# Fitting a helical minibinder to a streptococcal TetR family regulator

A binder at this site on a TetR family transcriptional regulator from Streptococcus faces a surface of mixed chemistry. Aromatic rings and leucines lie among hydroxyl groups, charged side chains and exposed backbone, so covering the nonpolar patches risks stripping water from their polar neighbours.

Target sequence: MTRQEVKTQEAIFTAFFDLLAQKSFHDIRIGELCQKANIGRSTFYSHFTSKDDLLIAVCQQLFQHVFVTSSLAEHQTNQSLHKGSLEEQVTHLYQHFKENADKVTTLYQLEDDYFSRSLQAELQKYLVPILKPIYFKENALPDQLLDQYIIDTFLTTLSWWLHAQPDLEAIEITHYYLKLLA

Starting minibinder, 63 residues: MSRSFAAEVLIKLLARVLERSEGDPTRDAVLFLEAYLRTGSRDEEARRLARKLLRIFKAELRQ

Backbone model:
Amino acid sequence: MTRQEVKTQEAIFTAFFDLLAQKSFHDIRIGELCQKANIGRSTFYSHFTSKDDLLIAVCQQLFQHVFVTSSLAEHQTNQSLHKGSLEEQVTHLYQHFKENADKVTTLYQLEDDYFSRSLQAELQKYLVPILKPIYFKENALPDQLLDQYIIDTFLTTLSWWLHAQPDLEAIEITHYYLKLLA
Amino acid sequence: MSRSFAAEVLIKLLARVLERSEGDPTRDAVLFLEAYLRTGSRDEEARRLARKLLRIFKAELRQ
């Protein structure tokens, strides 16, 4: 994308989050999005075919910010994994979520479950593979239960951190999370 | 009657929170159940269980 196209997309995303603070996703109209972003409808449709495509694009951009700069899959060289490296990777992940806390919270609370399902899929892809071999090696429990436990524990501790204990350092919440896995 | 997969995860998570508590386990359970209901599972059975447990632990905390 060009710089102008990026600026336009960012204006649309900002308008989208501003409207989500006031009303449900279902009630948002493309016309009021355009008005708030100070663009024409033709400009909106050059970026997105629908409100649903906008939601998908917003979620994808957020996941790129949260997961790409510290690709957890690229750190999965099994012979080099250890608790110290794992702590750094998990702490970095918490920091990225905190940097985007308002967006994460807003999207997770939508009646539409696209964001929550997609977030769980990203965690299944990037977080579970680095934690399960270390904390659940040779475990008799079903894989789906272990995977869901790792994911739900991460999301619950993240929620607790952002809403109840926001002054804790990311490394402190990481230690608590990993303690719940051990 | 079998519980949903998500409700089983919630029970296991709560048991671990209680086991690992270094302070007041009742207070820790309340805080985690509140956090769970904010961004935890969207499974209706698990959420109903979480709300029921939250009421129980809050009542215990008032004693």

The binder meets the target through its first two helices and adjoining loops. All structures and outcomes here come from computed predictions, and none rests on a measurement. Each trial edits the working design, the best design up to that point, and is compared with it.

## The two helical faces

The first trial makes the F32R edit in helix 2, and the variant is predicted to bind far worse. In the working design, Phe32 rests against the target's Thr156, Thr157 and Leu180. The variant cannot be placed reliably on the target, so its contacts are unknown, but a charged group is probably costly to bury among these methyl-bearing side chains. Phe32 stays.

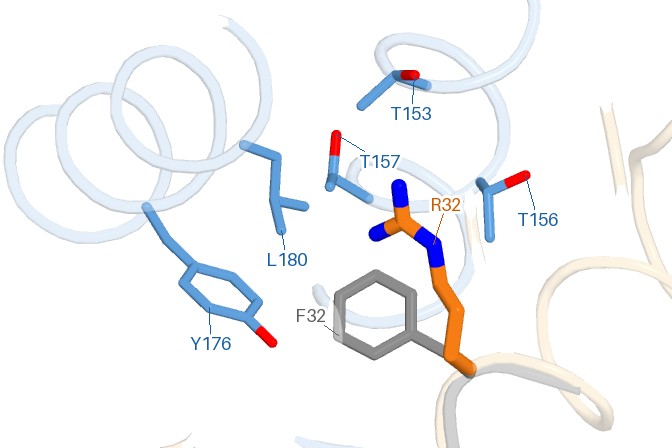
F32R overlaid on the earlier pose near target Thr156, Thr157 and Leu180, with the old side chain gray, the new one orange and target residues blue. The close-ups each come from a single predicted structure, whose polar contacts are dashed; the text follows the consensus of the predictions, so the two can differ.

Introduced near the end of helix 2, R38S greatly loosens predicted binding. The binder's Arg38 hydrogen-bonds to target Ser159 and His163 and also lies against the histidine. No dependable bound arrangement emerges with serine, which is plausibly too short to span the gap and also lacks the positive charge. The edit is dropped.

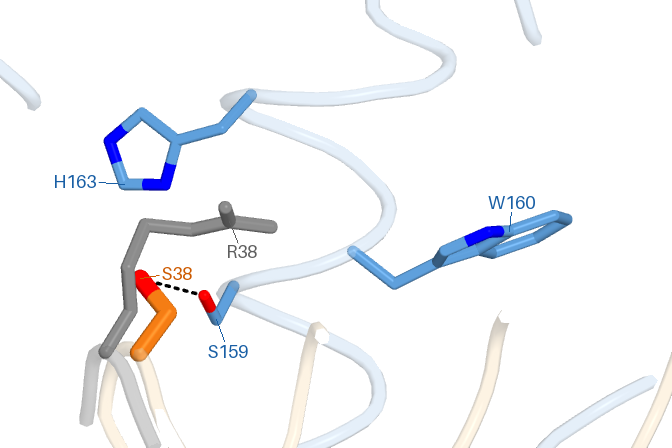
R38S beside target Ser159, Trp160 and His163.

With V9L and R16L together in helix 1, the binder is expected to bind much less strongly. Its Val9 sits among target Gln148, Tyr149 and Asp152, while its Arg16 hydrogen-bonds to the target backbone at Leu180 and Ala182. Leucine might crowd the first site, and its side chain cannot form the bonds at the second. The variant's placement is uncertain and the two effects cannot be separated. Neither edit is kept.

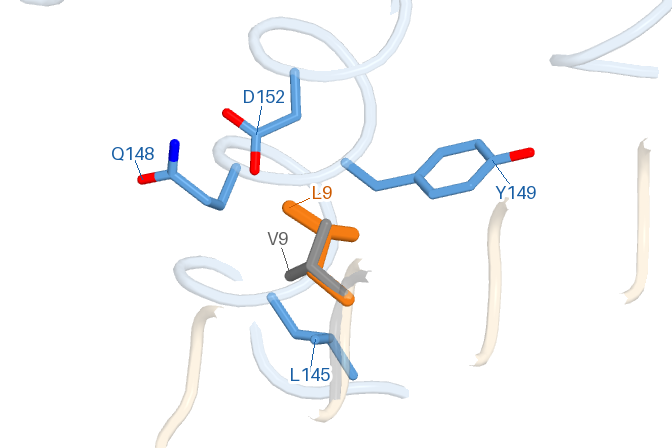
V9L overlaid on the earlier pose among target Leu145, Gln148, Tyr149 and Asp152.

The computed effect of L13W, also in helix 1, is strongly detrimental. The binder's Leu13 fits against target Tyr149 and Thr153. Tryptophan is also hydrophobic, but its rigid double ring may need more room than this site offers, although there is no trustworthy model of the complex to confirm a clash. The working design is unchanged.

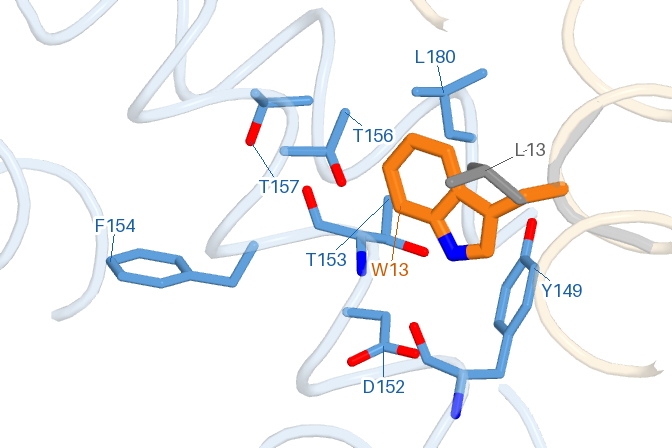
L13W superimposed on the earlier pose near target Tyr149, Asp152, Thr153 and Thr156.

## Helix 2 around the target's Ser159

Computationally, the binder carrying A35G compares very unfavorably with the working design. Its Ala35 nestles against target Ser159 and Trp160, with a backbone hydrogen bond to the serine. The glycine variant has no well-defined position on the target. Glycine removes the methyl group and tends to destabilize helices, and either change could account for the loss. Alanine is retained.

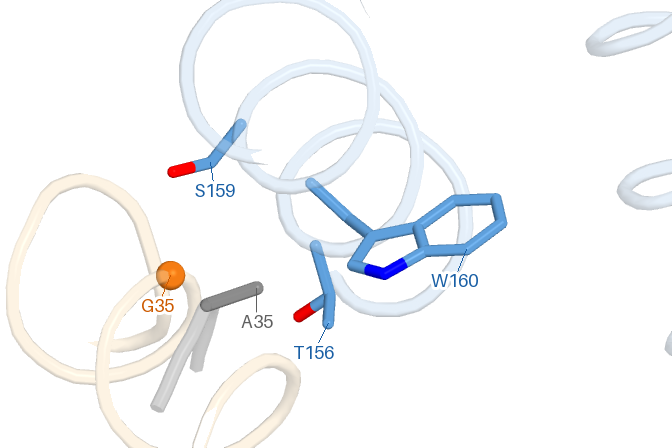
A35G facing target Thr156, Ser159 and Trp160.

Predicted affinity for the T39L variant rises sharply. At the end of helix 2, the binder's Thr39 contacts target Tyr108 and Ser159 and hydrogen-bonds to Ser159 and the backbone of Leu155. Leucine gives up those bonds, keeps a backbone hydrogen bond to Tyr108, and extends the packing to target Leu155 and Leu158. Elsewhere, binder Phe32 gains contact with target Trp160, while binder Leu13 loses contact with target Tyr149.

Filling this nonpolar recess appears to be worth more than threonine's hydrogen bonds, which partly just replace bonds to water. T39L enters the working design.

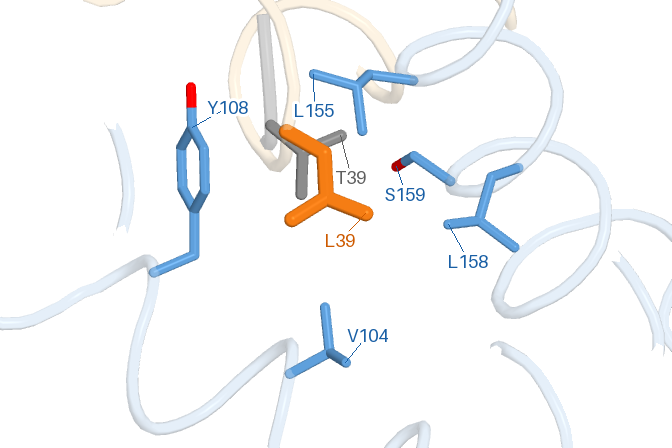
T39L among target Tyr108, Leu155, Leu158 and Ser159.

## Helix 1 and the target's C-terminal end

For the variant combining L13M and R20L, the modelled interface binds better. Binder Leu13 now contacts target Thr153 and Thr156, whereas methionine reaches Tyr149, Asp152 and Thr153. At binder position 20, arginine's hydrogen bond to the backbone of target Lys179 gives way to leucine packing against Lys179 and Leu180. The binder's Arg16 picks up a bond to the Lys179 backbone and releases target Ala182, and its Phe32 loses contact with target Trp160 and Tyr176.

Flexible, unbranched methionine may suit a space that tryptophan overfills, and Leu20 may add useful nonpolar cover, but the trial isolates neither. Both edits are carried forward.

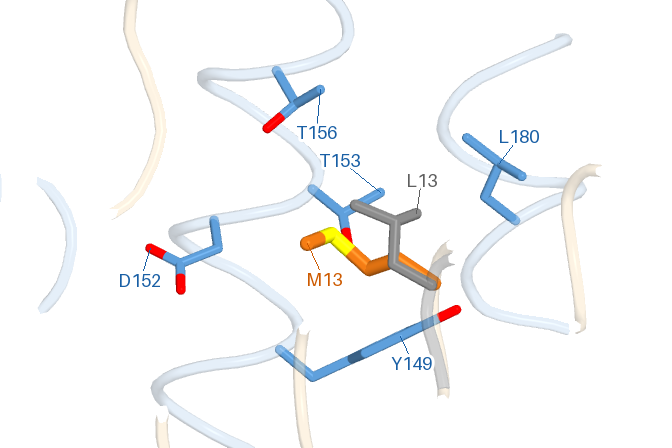
L13M near target Tyr149, Asp152, Thr153 and Thr156.

## The polar rim at the target's His163 and Tyr108

Built into the working design, E8N and R38K leave predicted binding about where it is. Binder position 8, in helix 1, only grazes target Leu145 with either side chain. Lysine at binder position 38 still lies against target His163 but lacks arginine's hydrogen bonds to it and to Ser159. Together with the serine result, this suggests that length or positive charge matters more here than those bonds. Neither edit is adopted.

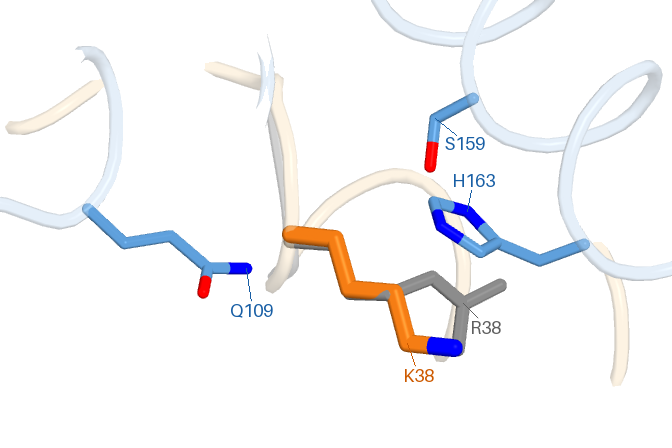
R38K beside target Gln109, Ser159 and His163.

If the binder receives L31Y and R42F, it is expected to bind less strongly. Its position 31, in helix 2, makes only marginal contact with target Trp160 before and after. In the following loop, binder Arg42 leans on target Tyr108 and hydrogen-bonds to the backbone of Tyr108, Leu110 and Glu111, whereas phenylalanine merely brushes Tyr108, Asp113 and Ser116. Losing this polar attachment is a plausible cause, though Tyr31 may contribute. Both edits are discarded.

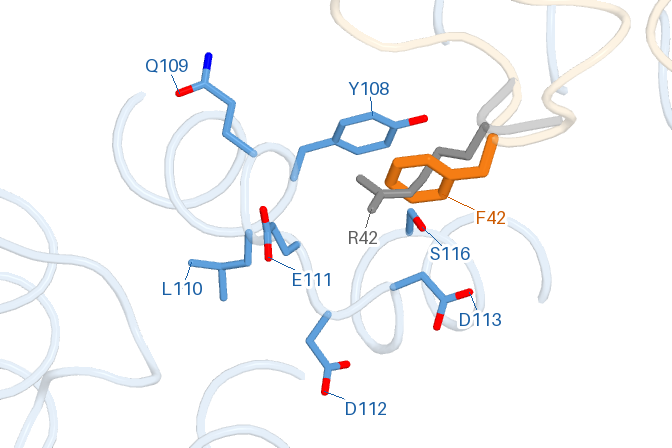
R42F alongside target Tyr108, Leu110, Glu111, Asp113 and Ser116.

The predicted effect of R42K alone is neutral. Lysine keeps the packing and backbone hydrogen bond at target Tyr108 and adds contact with Ser116, while the bonds to Leu110 and Glu111 disappear. Arginine's full network therefore seems dispensable when another polar side chain stays engaged. With no gain, the binder keeps Arg42.

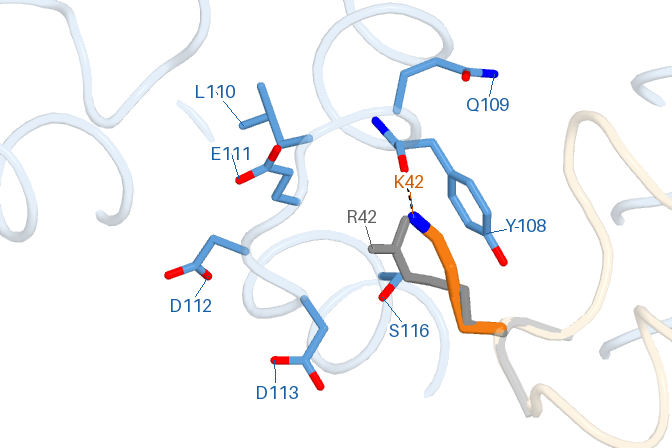
R42K alongside target Tyr108, Leu110, Glu111 and Ser116.

## The helical faces and the loop after helix 2

In the calculations, the binder carrying A35T fares much worse than the working design. Threonine preserves alanine's backbone hydrogen bond to target Ser159 and its packing against Ser159 and Trp160. New contacts even appear, from binder Met13 to target Thr156 and from binder Leu31 to target Trp160. The contacts do not explain the loss. A β-branched residue may fit poorly in this space or strain the helix. Ala35 remains.

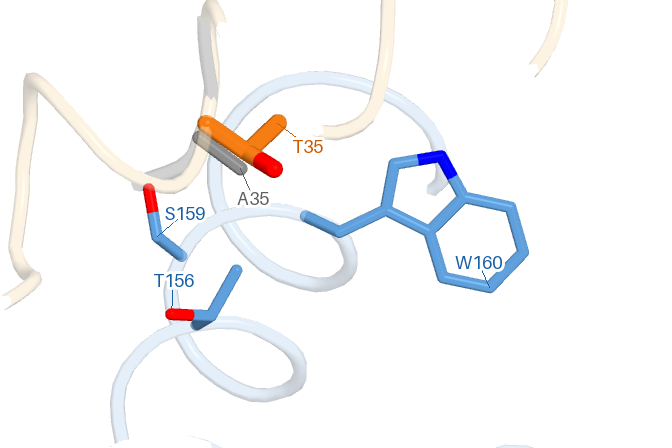
A35T facing target Thr156, Ser159 and Trp160.

With Y36Q and S41Y, predicted affinity falls steeply. The binder's Tyr36 in helix 2 and Ser41 in the loop scarcely reach the target. Gln36 packs against and hydrogen-bonds to target Thr156, and Tyr41 meets target Asp152. However, binder Leu39 loses its backbone bond to target Tyr108, and binder Arg42 loses both its packing against Tyr108 and its bond to the Glu111 backbone. One or both edits may shift the loop, gaining local contacts at their neighbours' expense. The pair is set aside.

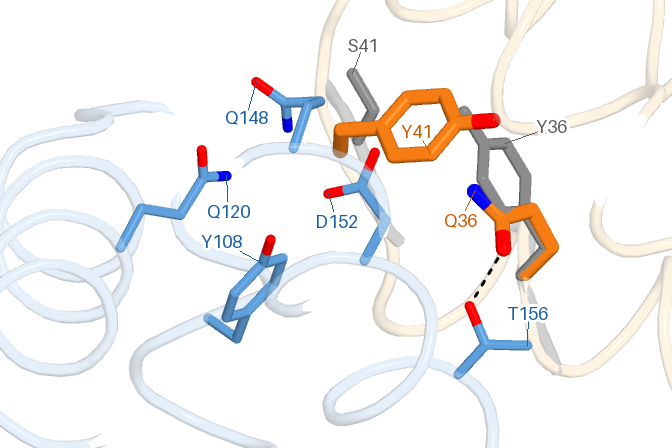
Y36Q and S41Y with target Tyr108, Gln120, Asp152 and Thr156.

The variant with K12I and R42N is predicted to bind about as well as the working design. In helix 1, binder Ile12 contacts target Tyr149 as lysine does. Binder Asn42 stays against target Tyr108 and replaces arginine's bonds to the backbone with a hydrogen bond to target Ser116. Binder Arg16 also loses its packing against target Leu180. Position 42 again seems tolerant of polar alternatives, although the edits could offset each other. Neither is retained.

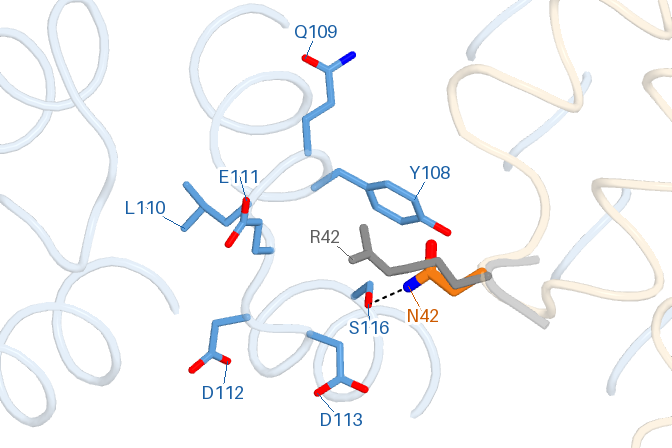
R42N near target Tyr108, Leu110, Glu111 and Ser116.

Placed in helix 2, A35L greatly weakens modelled binding. Alanine's close fit against target Ser159 and Trp160 gives way to a complex that cannot be modelled with confidence. Since glycine, threonine and leucine all do badly, the likely requirement is a residue that is both small and favorable to a helix. The edit is rejected.

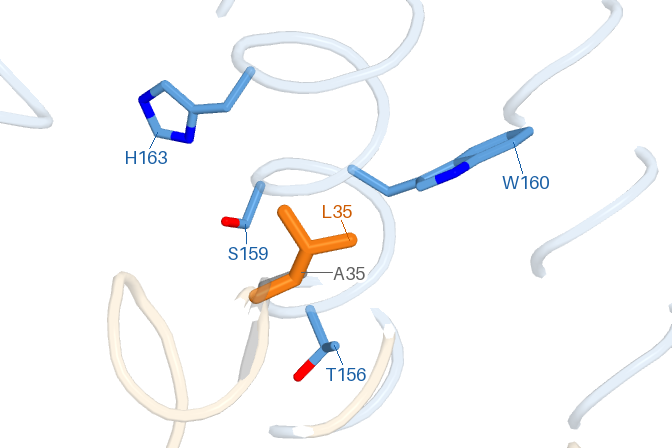
A35L beside target Thr156, Ser159, Trp160 and His163.

Edited by Y36H and L39V in helix 2, the binder is expected to hold the target less tightly. Its His36 makes fuller contact with target Thr156 than tyrosine does. Its Val39 touches target Tyr108, Leu155 and Ser159 but lacks leucine's contact with Leu158 and backbone bond to Tyr108. Target Tyr108 also loses its bond to the backbone of binder Gly40 and its packing with binder Arg42. Valine, shaped much like threonine, may be too short for the recess, though an effect of His36 cannot be excluded. The working design stands.

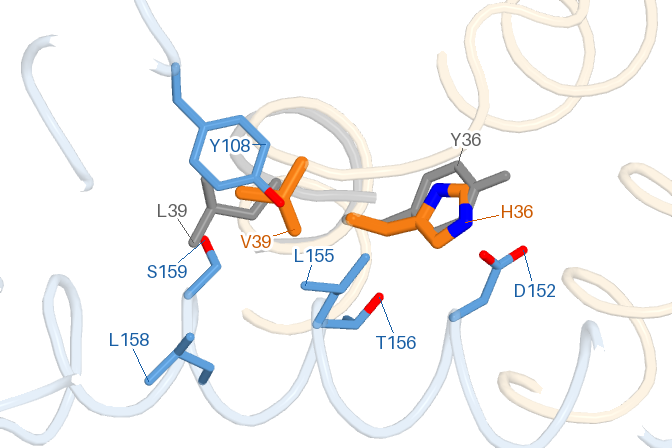
Y36H and L39V among target Tyr108, Leu155, Thr156, Leu158 and Ser159.

## The whole interface

The best design overall carries L13M, R20L and T39L. Its interface is modelled with confidence, and it is predicted to bind far better than the starting design.

Final sequence: MSRSFAAEVLIKMLARVLELSEGDPTRDAVLFLEAYLRLGSRDEEARRLARKLLRIFKAELRQ

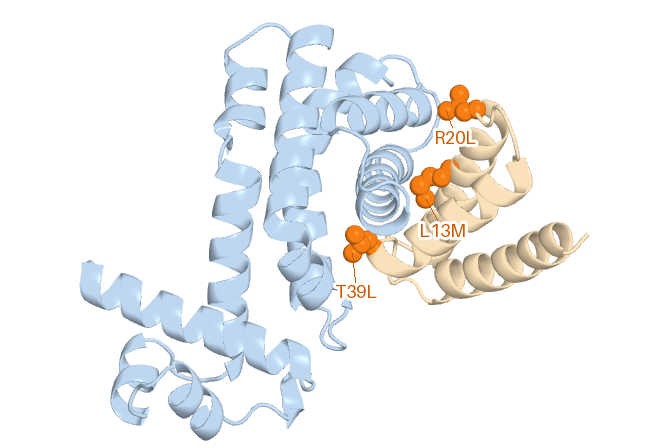
The final complex, with the target pale blue, the binder pale orange and the side chains changed by L13M, R20L and T39L as orange spheres.

The predictions favor nonpolar side chains sized closely to their sites. On binder helix 2, these are Phe32 against target Thr156, the small Ala35 against target Ser159 and Trp160, and Leu39 reaching target Tyr108 and Leu158, the only gain traced to a single edit. On helix 1, Met13 and Leu20 are favored as a pair, within a binder face that also includes Phe5, Val9, Lys12 and Arg16.

At the rim, the predictions favor a long, positively charged residue at binder position 38 and accept arginine, lysine or asparagine at 42. They disfavor arginine at 32, tryptophan at 13, serine at 38, and either shrinking or enlarging Ala35. Paired edits also suggest avoiding leucines at 9 and 16 together, aromatics at 31 and 42 together, and changes that cost the end of helix 2 and its loop their backbone hydrogen bonds to target Tyr108.